The site on this bacterial acylphosphatase posed a mixed chemical problem. A binder had to cover a tyrosine ring and the face of a helix, where small nonpolar side chains sat among charged ones that are costly to pull out of water. The binder here was a 117-residue nanobody.

Target sequence: MSHQRLTMRISGKVQGVYYRASAAEKAEELGVTGYAKNLPDGRVEVIAEGPQTALASLQRWCNDGPPAADVDRVDATEGPATGEFTGFETR

Starting nanobody: QLQLVESGGGLVQAGGSMRLSCAASGSIIGYIMGWHRQAPGKQRELVAAIVSGKPDYDDSVKGRFTISRDNTKNTVYLQMNSLKVEDTAVYYCARAGFIKDGDEMYWGQGTQVTVSS

Folding the sequences together gives this model.
Amino acid sequence: MSHQRLTMRISGKVQGVYYRASAAEKAEELGVTGYAKNLPDGRVEVIAEGPQTALASLQRWCNDGPPAADVDRVDATEGPATGEFTGFETR
Amino acid sequence: QLQLVESGGGLVQAGGSMRLSCAASGSIIGYIMGWHRQAPGKQRELVAAIVSGKPDYDDSVKGRFTISRDNTKNTVYLQMNSLKVEDTAVYYCARAGFIKDGDEMYWGQGTQVTVSS
Repeated sequence: MSHQRLTMRISGKVQGVYYRASAAEKAEELGVTGYAKNLPDGRVEVIAEGPQTALASLQRWCNDGPPAADVDRVDATEGPATGEFTGFETR
Repeated sequence: QLQLVESGGGLVQAGGSMRLSCAASGSIIGYIMGWHRQAPGKQRELVAAIVSGKPDYDDSVKGRFTISRDNTKNTVYLQMNSLKVEDTAVYYCARAGFIKDGDEMYWGQGTQVTVSS
């Protein structure tokens, strides 16, 4: 089964609340690769590659985030995987 | 009830180094561990976090601070290099219960770090 890419931009109180670290833990649990990165505008960007079912689970988690987060919106785009990632990193 | 005890703080000159330790009275395996700091008149801010050996850092300390853990001692460390006056704060260790024990946060008592010019 081919892997897909999920690109997410998460808005709200999402920086400084363990969002990136928690996303990395969830991503490793699901077996997806990619990264979570704080953007200068206050959002978190999550790029993830893996099977569609794992990506759907990650997206569902991203709507809630860790307890300290207050997620307002998740803007998500799907596309083909590039295969460029070997693990899941925080940037 | 989990207890976190920070140590290693004190006075250091700008450009110097300091290592903080956080000893937990229980297991830290499976948890996100973090260091926060609070400067006078400011809100407490996350400085560094570590999950399953993968660190994450606030941009203000990236390249200067290193978080690590020793699971056999239930201890988390913060190595602080190239310290600046703006790093002056009370540093708090935290265990985040995001995965194992629900949403409960545990905090240490804090240790003062003072960086003089």

All structures and binding effects came from computation rather than measurement. Numbering runs sequentially along each chain, not by an antibody scheme.

At the start, the nanobody's I32, H36, L46, A49, F98 and M105 surrounded target Y18, while CDR2 reached across the helix from target R20 to E28. Each step mutated the baseline, the best design up to that point.

Step 1 set S52G+D101G against the start, and the predicted advantage went to the variant. In CDR2, S52 had hydrogen-bonded to target E25, which glycine only grazed, while nearby V51 and K54 gained packing on target S22 and A24, respectively. Position 101 in CDR3 had no stable contact either way. CDR2 may have settled more closely, but neither mutation was tested alone. Both entered the baseline.

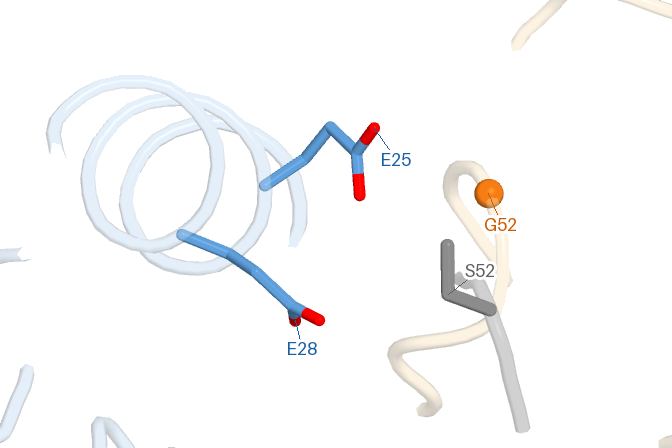
S52G near target E25 and E28, with the old side chain gray, the new residue orange and the target blue. Each close-up shows one of several predicted models, with close polar atoms joined by dashes; the text counts only contacts that most of the models share.

Step 2, A49R+P55S in CDR2, brought a steep decline in predicted affinity. A49 had rested against target Y18, and the backbone of P55 had hydrogen-bonded to target T90. The variant could not be placed reliably on the target. Arginine may have been too large for the space beside the ring, although P55S could have contributed.

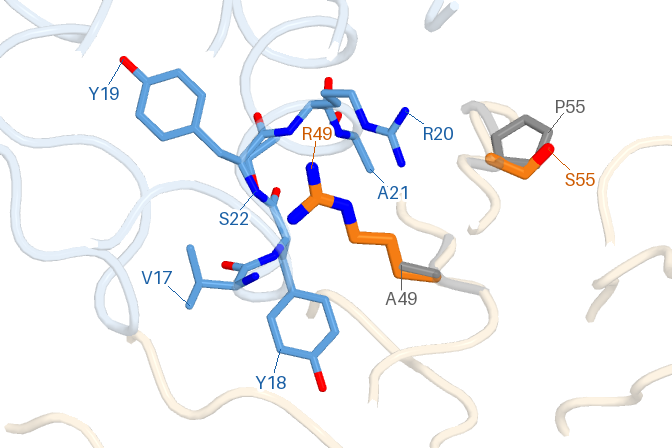
A49R+P55S laid onto the earlier pose, beside target V17 through S22.

In step 3, the V51L variant's modelled affinity sank far below the baseline. This CDR2 valine had touched target A21, S22 and E25, whereas leucine reached only E25, and binder D56 lost its hydrogen bond to target T90. Leucine branches farther from the backbone, a shape that probably fitted the helix poorly.

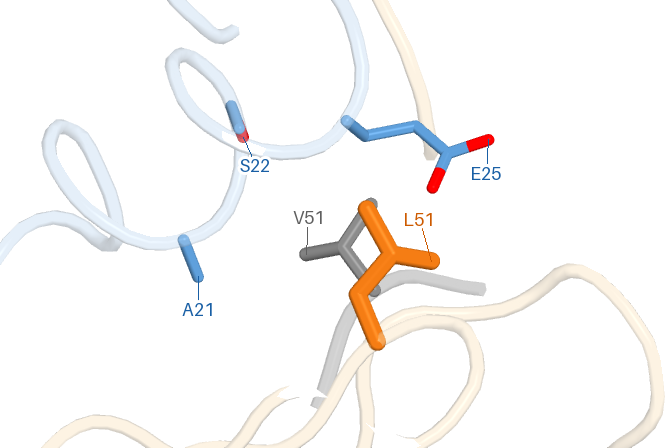
V51L with target A21, S22 and E25.

In step 4, I32V in CDR1 reduced predicted target engagement. Both side chains contacted target Y18, but CDR2 lost packing on target S22 and A24, while binder F98 picked up target E25. Removing a single methyl group seemed to shift how the nanobody sat.

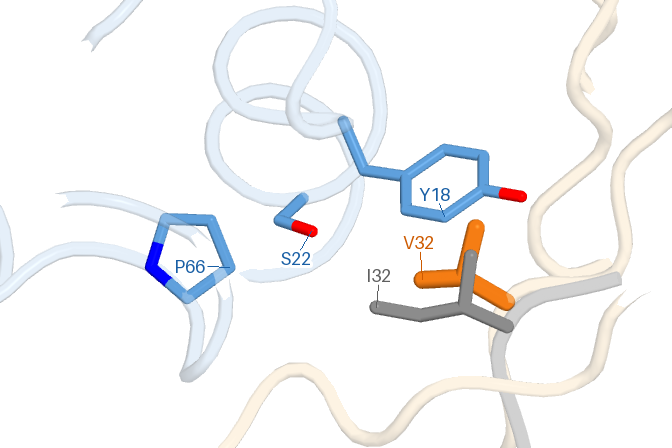
I32V with target Y18, S22 and P66.

Step 5 tried I32M+D56L, which according to the prediction bound far worse than the baseline. Methionine kept target Y18 and added S22. In CDR2, leucine preserved the packing of D56 on target R20, A21 and T90, but could form neither its salt bridge to R20 nor its hydrogen bond to T90. Those polar losses were a plausible cause, though not separable from I32M.

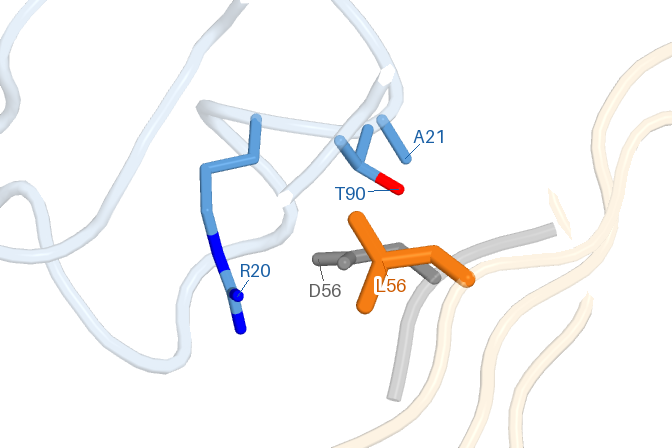
D56L with target R20, A21 and T90.

Step 6 compared G52H+D56Y with the baseline, and computed binding strongly favored the baseline. Histidine packed against target E25 and hydrogen-bonded to it. Tyrosine gave up the aspartate's polar links to target R20 and T90, and binder V51 slipped off target A21 and S22. Binder D58 formed its own salt bridge with R20, apparently too little to compensate.

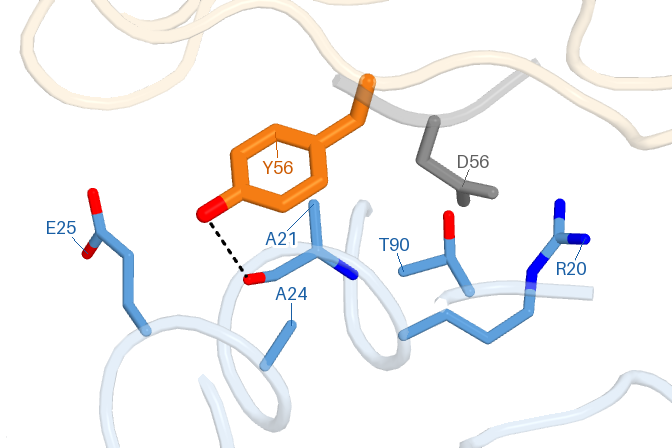
D56Y with target R20, A21, A24, E25 and T90.

Step 7, K54G in CDR2, registered a decline in predicted affinity. Lysine had lain along target A24, E25 and E28, forming a salt bridge with E28 and a hydrogen bond to the backbone of target F88. Glycine held no lasting contact, and its neighbors V51 and D56 also lost some packing. Lost surface or a looser loop could each have mattered.

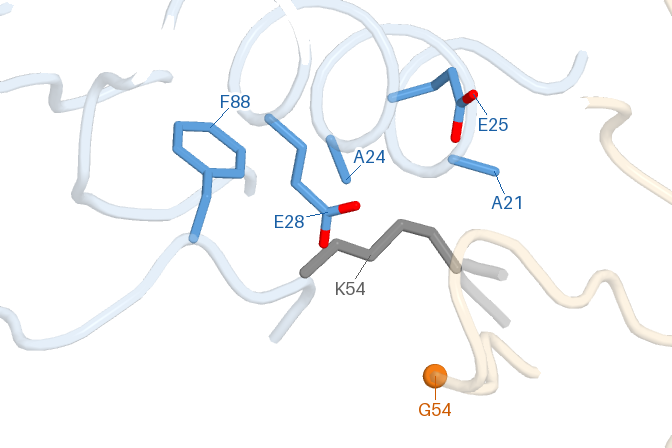
K54G with target A24, E25, E28 and F88.

With G34L+V51F in step 8, expected affinity fell far below the baseline. G34 in CDR1 had just brushed target Y18, and V51 had sat against the helix. No dependable pose emerged, so crowding by one or both larger side chains was only an inference.

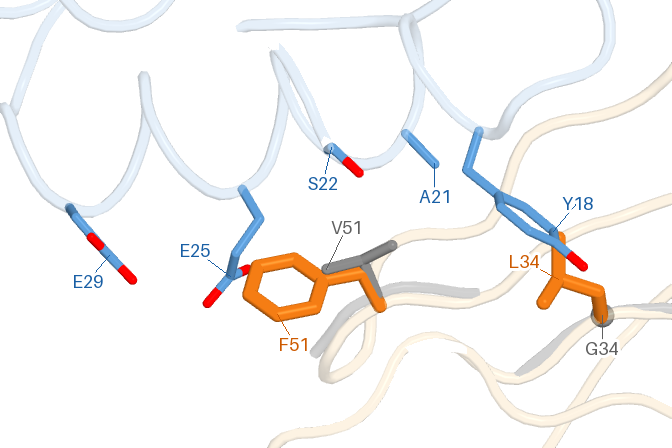
G34L+V51F laid onto the earlier pose, near target Y18, A21, S22 and E25.

In step 9, V51I weakened modelled engagement. Isoleucine retained target A21 and E25 but lost S22. It shares valine's branching near the backbone, which may explain why it cost less than leucine, yet even one added carbon appeared unwelcome.

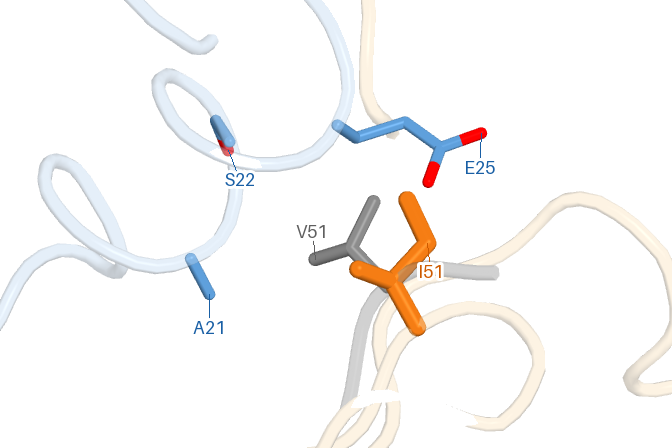
V51I with target A21, S22 and E25.

The I32V+K54H variant of step 10 was predicted to bind worse than the baseline. V32 still touched target Y18. Histidine kept the lysine's packing, but swapped the salt bridge to target E28 for a hydrogen bond and lost the link to target F88. Because I32V had already fared worse alone, the histidine's own effect was unclear.

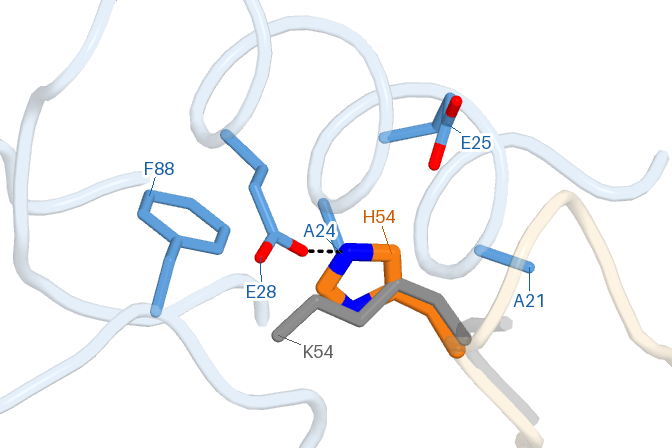
K54H with target A24, E25, E28 and F88.

Step 11 matched I32R against the baseline, which held a large advantage in predicted binding. Isoleucine had offered target Y18 a nonpolar surface, and the arginine variant had no trustworthy pose. A long, charged side chain was probably hard to bury beside that ring. The baseline still carried only S52G+D101G.

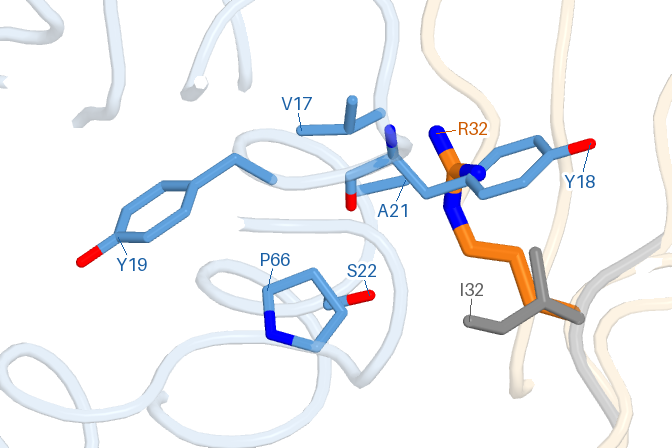
I32R laid onto the earlier pose, near target Y18, S22 and P66.

Step 12, P55T in CDR2, gave an improvement in computed affinity and became the baseline. Both residues hydrogen-bonded to target T90 through the backbone, so the contacts did not explain the gain. Releasing the constraint of the proline ring was one possibility.

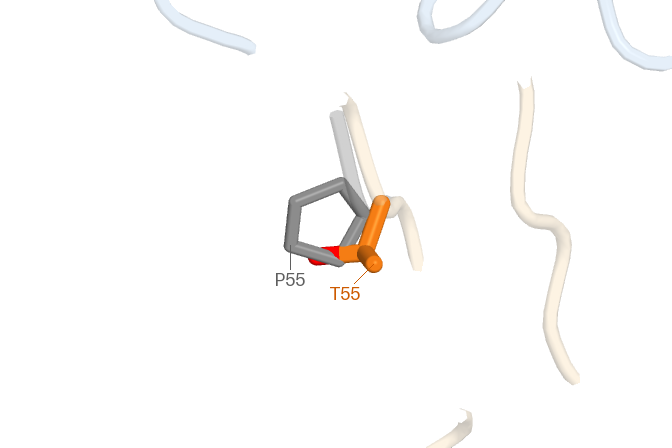
P55T, with no target residue close enough to be drawn.

In step 13, the K54A variant's predicted affinity rose above the baseline, and the mutation was kept. Alanine still packed against target A24 and E25 while giving up E28 and F88, so the lysine's salt bridge appeared dispensable. A methyl group may have supplied the packing and backbone restraint that glycine lacked, although glycine had been tested before P55T was present.

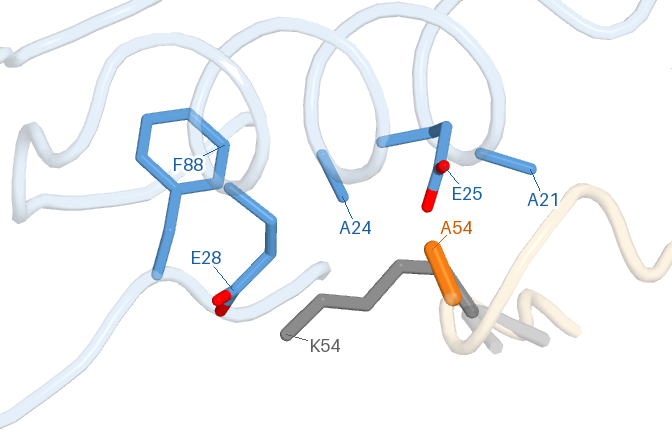
K54A with target A24, E25, E28 and F88.

In step 14, Y57D in CDR2 left modelled engagement comparable to the baseline. The backbone hydrogen bond from Y57 to target R20 faded to a glancing contact, while binder D59 gained a salt bridge with that arginine. The two changes may have cancelled, and Y57 stayed.

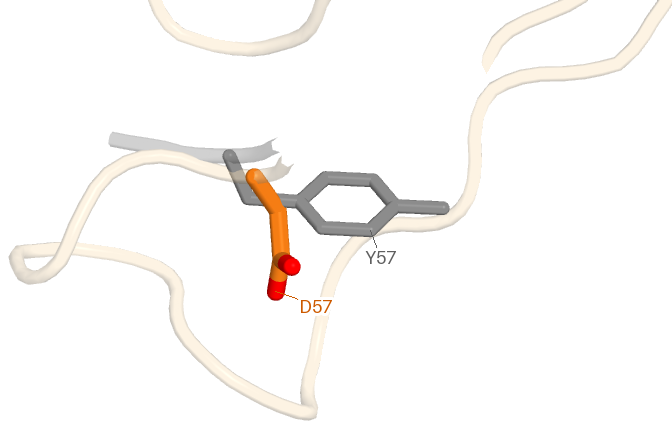
Y57D, with no target residue near enough to show.

According to the prediction for step 15, M105E in CDR3 bound about as well as the baseline. Methionine had touched target Y18, and glutamate made no persistent contact. This suggested that M105 was a minor member of the group around the ring. The mutation was not carried forward.

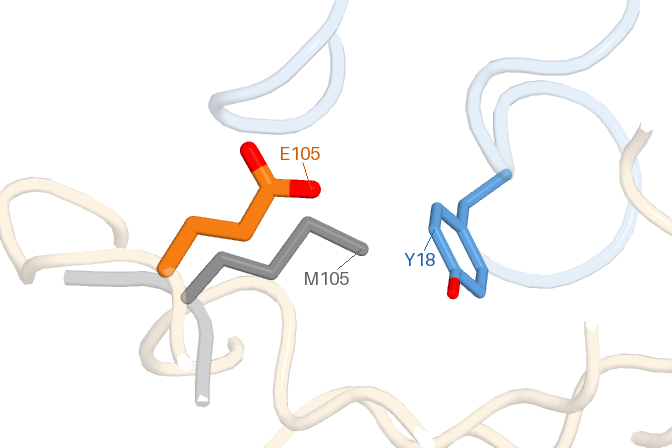
M105E with target Y18.

Step 16 set K100G in CDR3 against the baseline, and predicted binding favored the variant, which replaced it. Lysine had packed against target D64 and P67 and hydrogen-bonded to the backbones of P66, P67 and A69. Glycine did none of this, but its neighbor I99 gained packing on target S22 and K26 and a backbone hydrogen bond to target W61. Glycine probably let the loop turn I99 toward the helix.

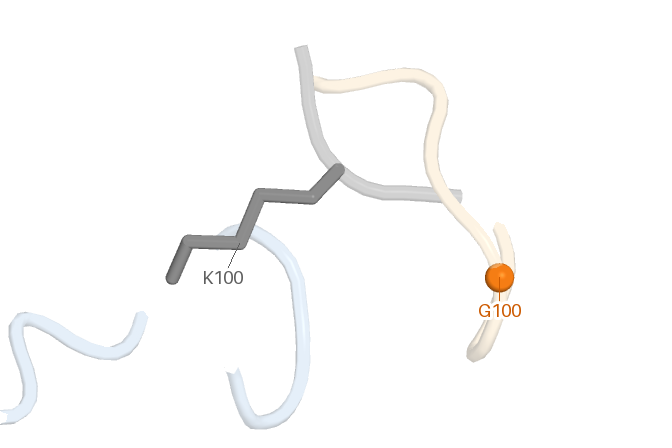
K100G, with the old binder laid onto the new pose and no target residue close enough to be drawn.

Step 17, G34Y+D56W, produced a large drop in predicted affinity and was set aside. G34 had lain at the edge of target Y18, and D56 had made polar links to target R20 and T90. The variant had no reliable pose. Aromatic bulk at either position, or the missing negative charge, could have been responsible.

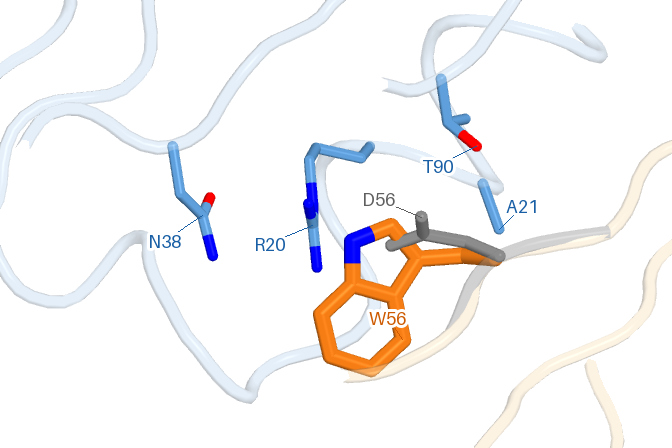
D56W laid onto the earlier pose, near target R20, A21, N38 and T90.

The best design overall was the step 16 variant, S52G+K54A+P55T+K100G+D101G, which was predicted to bind far better than the start and had a confidently modelled interface.

Final nanobody: QLQLVESGGGLVQAGGSMRLSCAASGSIIGYIMGWHRQAPGKQRELVAAIVGGATDYDDSVKGRFTISRDNTKNTVYLQMNSLKVEDTAVYYCARAGFIGGGDEMYWGQGTQVTVSS

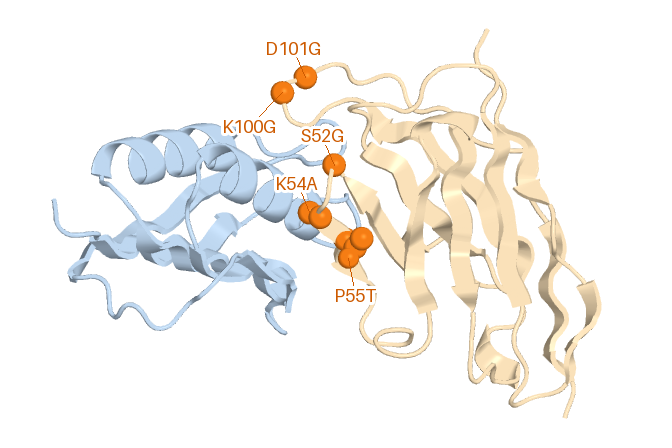
The whole final complex, with the target pale blue, the nanobody pale orange and side chains that differ from the start as orange spheres.

For this target, the predictions favored a largely nonpolar cradle for Y18, built from binder I32, L46, A49 and A96, with H36 adding a hydrogen bond. Isoleucine was the preferred residue among those tried at position 32. Against the target helix they favored compact side chains, with valine at binder position 51 and alanine at 54, next to a threonine at 55 whose backbone met target T90. Binder D56 supplied the polar anchor to target R20 and T90, and glycine at 100 went with I99 reaching target S22, K26 and W61.

The predictions argued against enlarging V51, shortening I32 or giving it a positive charge, and trimming position 54 to glycine. Every variant that replaced D56 or added bulk at G34 or A49 also fared far worse, though each carried a second mutation. Overall, a close fit appeared to count for more than the extra polar contacts of long side chains.